The target is a DUF2808 domain-containing protein from Synechocystis.

Target sequence: MTRPIPPDLGKIAGLAIASGVALMAFSGDFAMETVVVEAGELRGGVRFFSRPPQLVDSITTFNAVSIPAAKYYFTIALPEQAGEPLDRVVFQQQPNPDPINFYPEQTFAFFGDRHNRGQEIALESVNWDKTAGKITVTFAQAIAPGTIITIGLKPWKNPDVPGVYQFRVFALPPGTNSQAMDLGVARFQFYRGGTW

Starting nanobody, numbered sequentially along its chain: QVQLQESGGGLVQAGGSLRLSCAASGTIGNIDAMGWYRQAPGKERELVAGIDSDGDPGYADSVKSRFTISRDNAKNTVYLQMNSLKPEDTAVYYCAAKVEYGDDIRYWGQGTQVTVSS

The two are predicted to dock like this:
């Protein structure tokens, strides 16, 4: 009459069915405790996202060259099926005629987007590698799947040379052995004499 | 639809001060940034100062430390306090508003003349 009801059904049910997705990363659902299906484990212990985060928006608050007031916002959506929380985001400047410098101590993040801001997100660290033109933002607590966040970067000033400036954005799950996911490029255009 | 109304321009001696005001009305809930531009005769229009929706100000180098931009959110008004004015500051000053960062300026005021005599 009763199909195999494991004696400890209540505790295990969510475990066994890390669903019909790819076995190890299938739901991104960990059973509450036992099955740790960490994205990245299938590649020799490297952690990775089963479903990539998405760079959904990027904008500068001022697009005039040389102006020191700008902030650069990057909005990232981490899907519910990501399979990993988001630990770090890397902003890599692409080749450009006028490298942009940043104040890492003025970096901030919040839940939501620029128009619907939620609570601020505590950062563990912000590493500014000026030689590489790279900023690494590490969250104090990894961001849960199914979350939209925005990161704000503060440049010293906008570049002096007008044109298109690109940042390649990477997302990483927690751990020292994790695979960066390339989210593509954010493009900013800067104009001489303002935005006409 | 947004309307921008400037006031506060005029004639002032070098070293003097003026305060420009720009009141926004209409469907202003979507304005991401406001600011001031100026255009002297025979010159290109240039950004003077801008303020974003967080109240963070930015200034052109030529006016840094002399000019202060501020915003009164309750009145939807942006101010430009201009101190230590120089003849080189003589221009028509335009209020401008952006609905969305990254777009062109969507709204302009009609301009207000500032004349600084030596």
């Amino acid at each position: 009459m009763t199909r195999p009801i494991p004696p400890d059904l209540g505790k295990i049910a969510g475990l066994a069915i890390a669903s019909g997705v790819a076995l190890m990363a299938f739901s991104g659902d960990f059973a509450m405790e036992t099955v740790v299906v960490e994205a990245g484990e299938l590649r020799g212990g490297v952690r990775f996202f089963s479903r990539p985060p998405q760079l959904v928006d990027s904008i500068t608050t001022f697009n005039a060259v040389s102006i020191p007031a700008a902030k650069y916002y990057f909005t990232i959506a981490l899907p519910e099926q990501a399979g990993e929380p988001l630990d770090r985001v890397v902003f890599q400047q692409q080749p450009n005629p006028d490298p942009i410098n940043f104040y890492p101590e003025q970096t901030f993040a919040f839940f939501g987007d620029r128009h619907n801001r939620g609570q601020e997100i505590a950062l563990e660290s912000v590493n500014w590698d000026k030689t590489a033109g790279k900023i690494t933002v590490t969250f104090a607590q990894a961001i849960a799947p199914g979350t939209i966040i925005t990161i704000g970067l503060k440049p010293w000033k906008n570049p002096d040379v007008p044109g298109v400036y690109q940042f390649r954005v990477f997302a990483l799950p927690p751990g020292t052995n994790s695979q960066a996911m390339d989210l593509g490029v954010a493009r900013f255009q800067f104009y001489r004499g303002g935005t006409w | 639809q947004v309307q921008l109304q400037e006031s506060g321009g005029g004639l002032v001696q070098a070293g003097g001060s003026l305060r420009l005001s720009c009141a926004a009305s209409g469907t202003i809930g979507n304005i991401d940034a406001m600011g001031w531009y100026r255009q002297a005769p025979g010159k290109e229009r240039e950004l003077v100062a801008g303020i974003d929706s967080d109240g963070d100000p930015g200034y052109a180098d030529s006016v840094k430390s002399r000019f202060t931009i501020s915003r009164d959110n309750a009145k939807n008004t942006v101010y430009l306090q201009m101190n230590s004015l120089k003849p080189e500051d003589t221009a028509v000053y335009y209020c401008a508003a952006k609905v969305e960062y990254g777009d062109d300026i969507r709204y302009w005021g009609q301009g207000t003349q500032v004349t600084v005599s030596s």

All structures here are computed models, and the outcomes drawn from them are predictions rather than measurements.

## Mutant 1: D54S

For D54S, the predicted verdict is an impaired binder. In the starting design, our first baseline, Asp54 of CDR2 forms salt bridges with target Lys71 and Arg117 and a hydrogen bond to target Tyr73. The mutant cannot be placed reliably on the target, but a short, neutral serine probably serves this basic patch less well than a carboxylate.

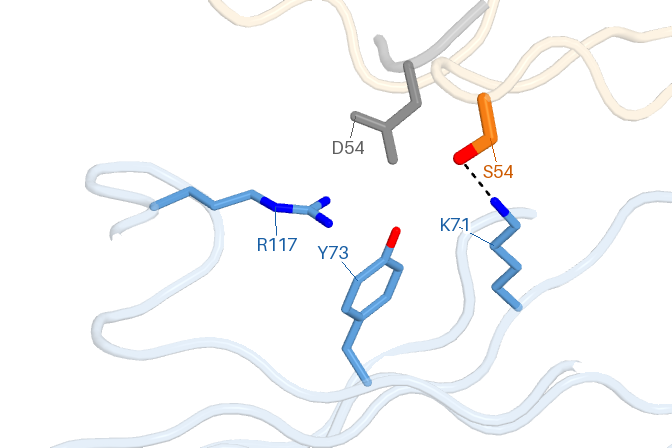
D54S, with the old side chain in gray, the new in orange, and target Lys71, Tyr73 and Arg117 in blue. Throughout, dashed lines are the polar contacts of just the one model drawn; the discussion ignores those that don't recur across predictions.

## Mutant 2: G50D/Y101F

G50D/Y101F is predicted to render the binder less potent. In the baseline, Gly50 of CDR2 grazes target Phe62, while Tyr101 of CDR3 packs against target Ile59, Thr61 and Arg114. No dependable pose emerges, and either the charge beside an aromatic ring or the missing hydroxyl could be responsible.

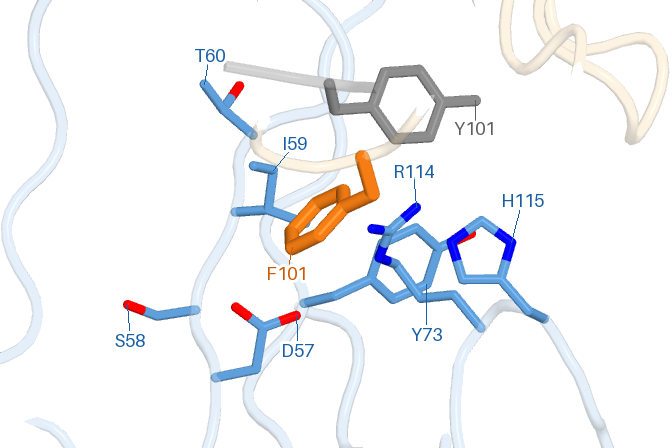
Y101F laid onto the baseline pose, near target Ile59, Arg114 and His115.

## Mutant 3: Y101S/G102E

Consider Y101S/G102E, which hurts predicted binding. Serine removes the ring of binder Tyr101, and glutamate adds bulk and charge where Gly102 skims target Ile59, Thr60 and Asn63. Lost packing and crowding are both plausible, although the mutant's placement is uncertain.

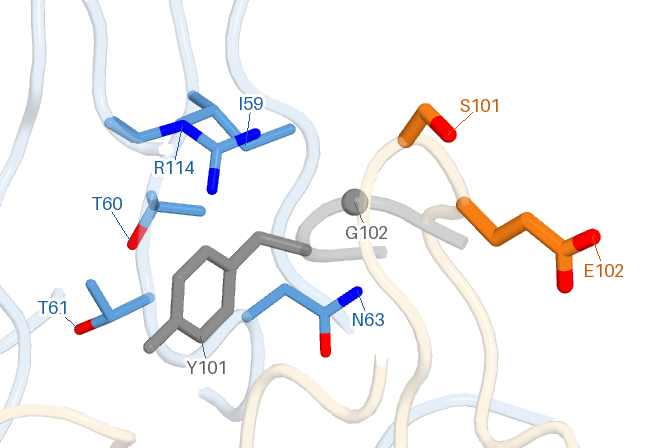
Y101S/G102E laid onto the baseline pose, near target Ile59, Thr61, Asn63 and Arg114.

## Mutant 4: Y101F

For Y101F alone, the computed verdict is an impaired binder. Phenylalanine keeps the ring that lies against target Ile59, Thr61 and Arg114, yet the model finds no convincing pose. The hydroxyl therefore seems to matter, though the baseline's contacts do not show why.

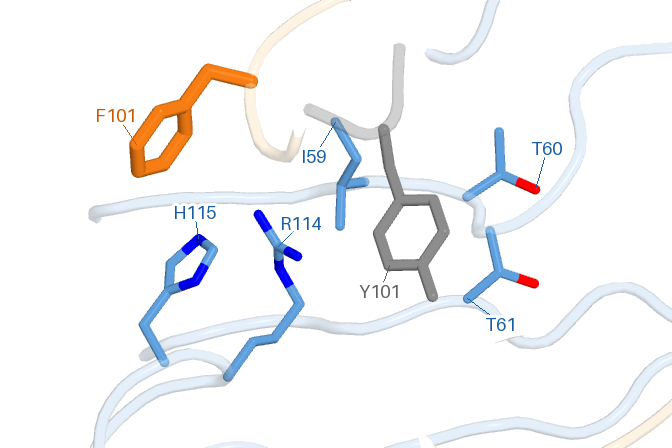
Y101F laid onto the baseline pose, near target Ile59, Thr61 and Arg114.

## Mutant 5: P57A/Y101N

P57A/Y101N lowers the binder's expected potency. Pro57 of CDR2 only brushes target Ala69, whereas binder Tyr101 offers a broad packing surface that asparagine lacks. Losing it would fit the earlier results, but the pose is unresolved and the two changes cannot be separated.

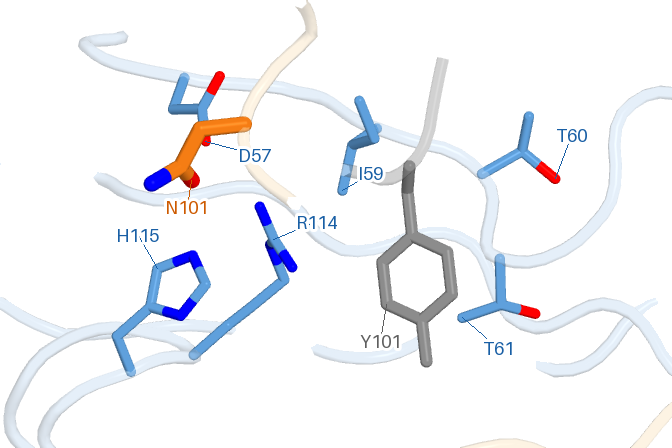
Y101N laid onto the baseline pose, near target Ile59, Thr61 and Arg114.

## Mutant 6: A33V/P57I

Now take A33V/P57I, which helps predicted binding. Ala33 of CDR1 has no consistent target contact, but valine reaches target Trp196. Binder Ile57 keeps a light touch on target Ala69 and adds one on Phe62. Extra nonpolar surface beside aromatic rings is a likely reason, though neither change is tested alone. This mutant becomes the baseline.

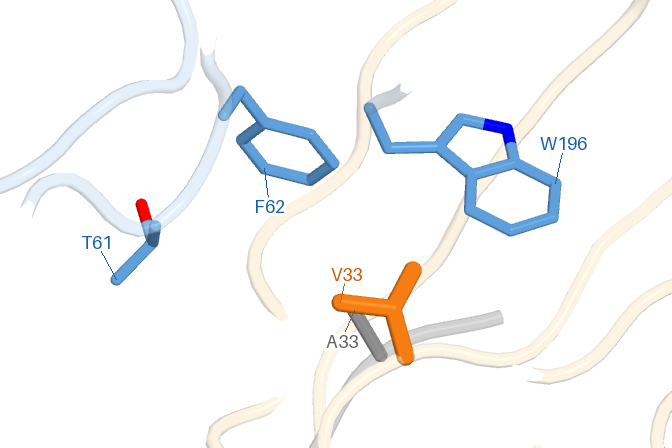
A33V with target Thr61, Phe62 and Trp196.

## Mutant 7: I57W/E100T/G102W

The prediction for I57W/E100T/G102W is an impaired binder. Threonine removes the charge of CDR3 Glu100, which pairs with target Arg114 and hydrogen-bonds to His115. The tryptophans occupy binder positions that previously made only glancing contact. With no trustworthy pose, we can only suspect lost charge pairing or excess bulk.

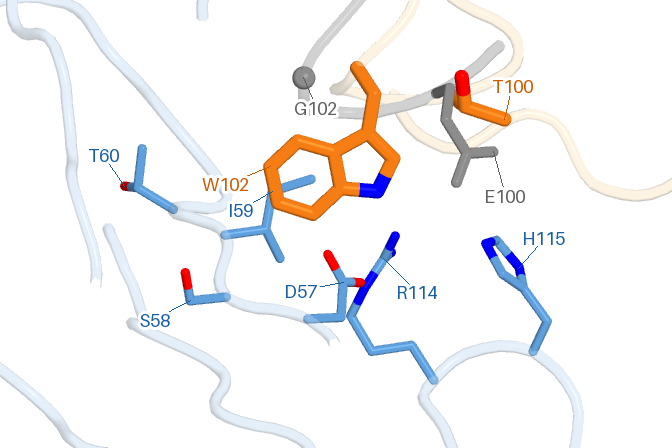
E100T/G102W laid onto the baseline pose, near target Ile59, Arg114 and His115.

## Mutant 8: D32T/D52W/Y101L

D32T/D52W/Y101L renders the binder far less potent in the model. Two baseline salt bridges lose their acids: CDR1 Asp32 to target Arg114, and CDR2 Asp52 to target Lys71. Leucine also replaces the ring of binder Tyr101. The mutant has no well-defined placement, perhaps because all three loops are disturbed together.

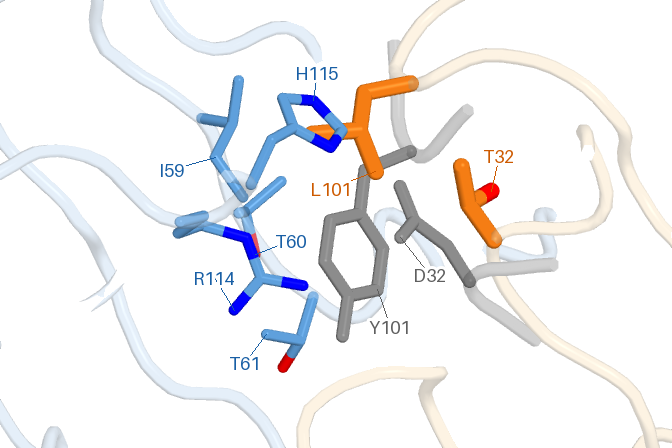
D32T/Y101L with target Ile59, Thr61 and Arg114.

## Mutant 9: G58A

Turn to G58A, which greatly helps predicted binding. Gly58 of CDR2 scarcely reaches target Phe62 and Ala69, whereas alanine packs against Phe62 and Ile67. Binder Asp52 trades its salt bridge with target Lys71 for packing on Phe62, and binder Lys98 loses a hydrogen bond to the backbone of target Trp196. One methyl group on a hydrophobic patch apparently outweighs these polar losses. The change joins the baseline.

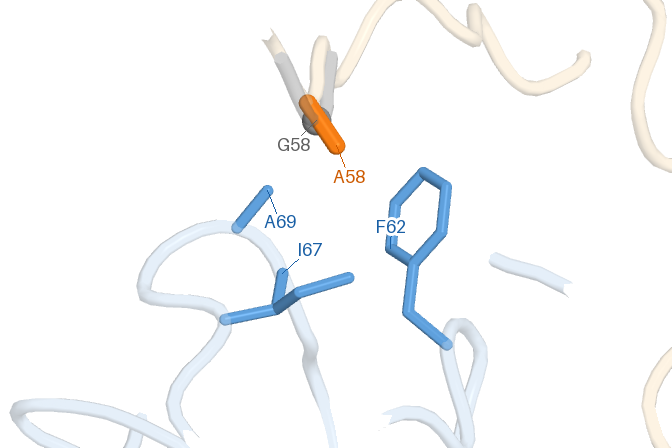
G58A with target Phe62, Ile67 and Ala69.

## Mutant 10: D103G/D104Y

For D103G/D104Y, the modelled verdict is a severely impaired binder. Both CDR3 aspartates lightly touch target Thr195 in the baseline. Gly103 makes no steady contact, while Tyr104 packs against target Ile59 and hydrogen-bonds to the Thr60 backbone. Despite some gains elsewhere, binder Tyr101 loses target Ile59 and binder Glu100 loses target His115. The new tyrosine may be competing with Tyr101 for the same surface.

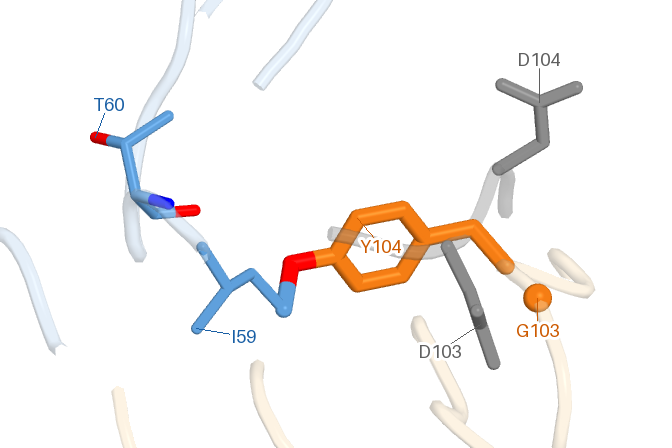
D103G/D104Y with target Ile59 and Thr60, the old binder laid onto the new pose.

## Mutant 11: N30S/D103G

N30S/D103G is expected to make the binder much less potent. In CDR1, Ser30 grazes target His115 where asparagine had no regular partner, and binder position 103 still just touches target Thr195. However, binder Glu100 loses its bonds to target Arg114 and His115, suggesting that the cost is indirect.

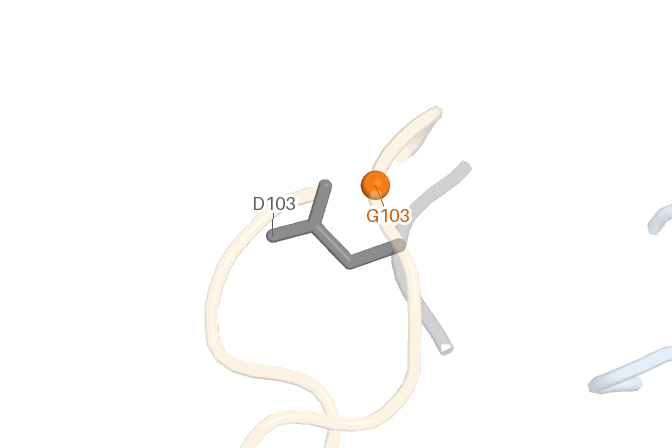
D103G, with no target residue near enough to draw.

## Mutant 12: Y101S/D104Y

Consider Y101S/D104Y, which badly hurts predicted binding. Binder Ser101 retains none of tyrosine's packing on target Ile59, Thr61 and Arg114, and binder position 104 merely shifts its faint contact from target Thr195 to Asn63. New hydrogen bonds from binder Lys98 to the backbone of target Thr60 and Thr61 apparently cannot compensate.

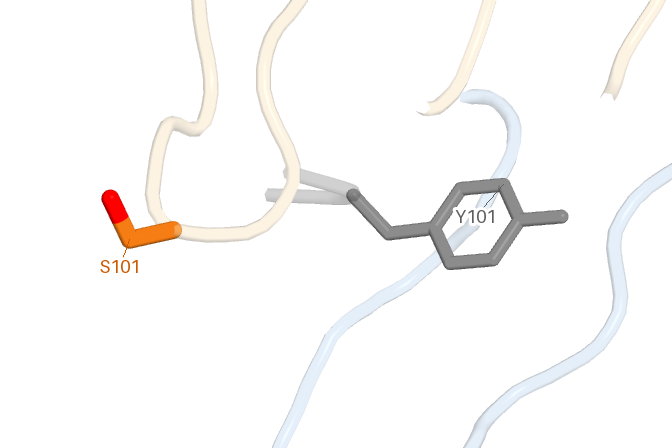
Y101S, with the old binder laid onto the new pose and no target residue near enough to draw.

## Mutant 13: Y101S/D103G/R106D

The prediction for Y101S/D103G/R106D is a severely impaired binder. In CDR3, Ser101 only skims target Ile59, Gly103 gains a backbone hydrogen bond to target Asn63, and position 106 has no steady contact before or after. Among other losses, binder Asp54 gives up its salt bridge with target Lys71. This and the missing ring may both contribute.

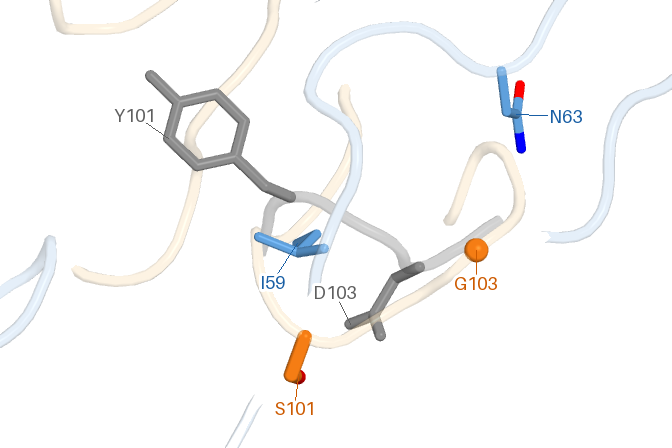
Y101S/D103G with target Ile59 and Asn63, the old binder laid onto the new pose.

## Mutant 14: D103G/D104Y/R106D

D103G/D104Y/R106D is predicted to render the binder more potent. Where the aspartates only brushed target Thr195, the Gly103 backbone now hydrogen-bonds to target Asn63 and Thr195, and Tyr104 lies against target Tyr191 and Gly194. Binder Tyr101 keeps its packing and extends it to target Thr60, although binder Glu100 loses target His115.

Only R106D separates this design from mutant 10, so it is decisive in this setting, even though Asp106 has no steady target contact and does not rescue mutant 13. The charge reversal may favor a loop shape that accommodates both tyrosines. All three changes enter the baseline.

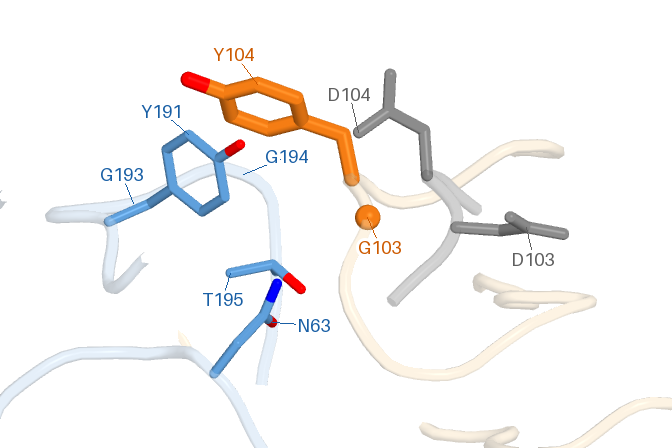
D103G/D104Y with target Asn63, Tyr191, Gly194 and Thr195.

## Mutant 15: D54N/G102P

Now take D54N/G102P, which sharply weakens predicted binding. In the baseline, binder Asp54 bonds to target Lys71 and Tyr73, and the binder's Gly102 backbone hydrogen-bonds to target Asn63. Asparagine removes the charge, while proline restricts the backbone and lacks an amide hydrogen. Either could explain why no reliable pose emerges.

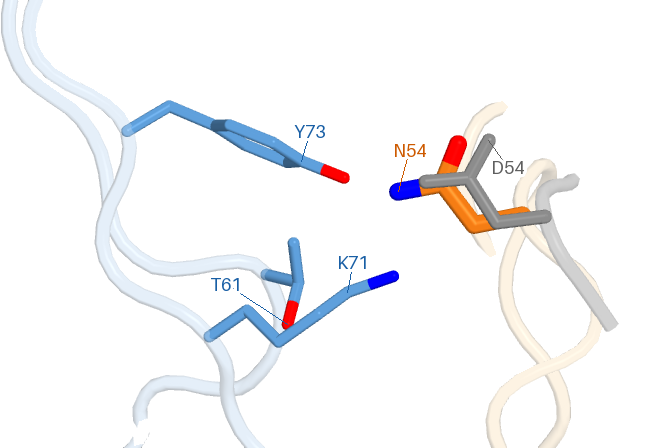
D54N laid onto the baseline pose, near target Thr61, Lys71 and Tyr73.

## Mutant 16: G103S/Y104M

For G103S/Y104M, the computed verdict is a roughly equivalent binder. Ser103 preserves the backbone hydrogen bonds to target Asn63 and Thr195. Met104 still covers target Tyr191 and Gly194 and adds Thr195, while binder Tyr101 loses target Thr60. Both changed positions seem tolerant as long as these roles are filled. The baseline stays.

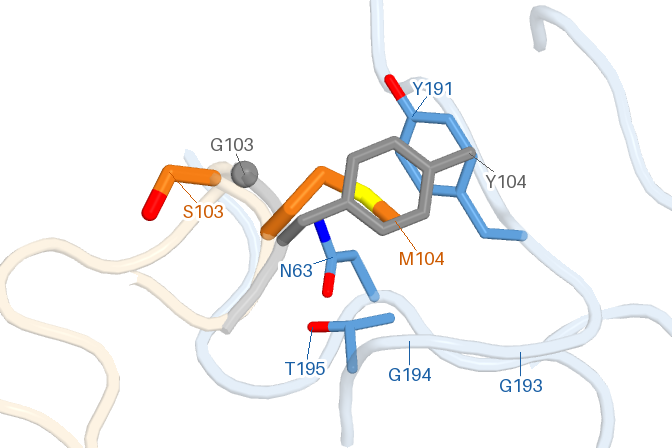
G103S/Y104M with target Asn63, Tyr191, Gly194 and Thr195.

## What the predictions favor

The best design is mutant 14, which carries A33V/P57I/G58A/D103G/D104Y/R106D and is predicted to bind far better than the start, with a confidently modelled interface.

Final sequence: QVQLQESGGGLVQAGGSLRLSCAASGTIGNIDVMGWYRQAPGKERELVAGIDSDGDIAYADSVKSRFTISRDNAKNTVYLQMNSLKPEDTAVYYCAAKVEYGGYIDYWGQGTQVTVSS

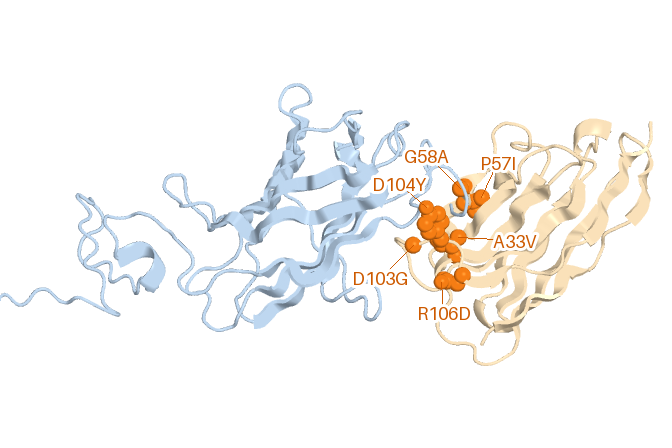
The final complex, with the target pale blue, the binder pale orange and side chains that differ from the start as orange spheres.

The predictions favor acids facing the target's basic residues: binder Asp32 and Glu100 at Arg114, and binder Asp54 and Asp56 at Lys71. They also favor tyrosine at binder position 101, lying across target Ile59 to Thr61 and Arg114. Compact nonpolar side chains suit the hydrophobic surface, with binder Ala58 on target Phe62 and Ile67, and binder Val33 joining Tyr37, Leu47 and Ile105 around target Trp196.

In CDR3, the preferred combination keeps Gly102 and has glycine or serine at 103 for backbone hydrogen bonds, tyrosine or methionine at 104 for packing, and aspartate at 106. The models disfavor replacing binder Tyr101, neutralizing Asp54, and making D103G/D104Y without R106D. Replacing Gly102 or removing the acids at 32, 52 or 100 also looks risky, though these changes are tested only in combination.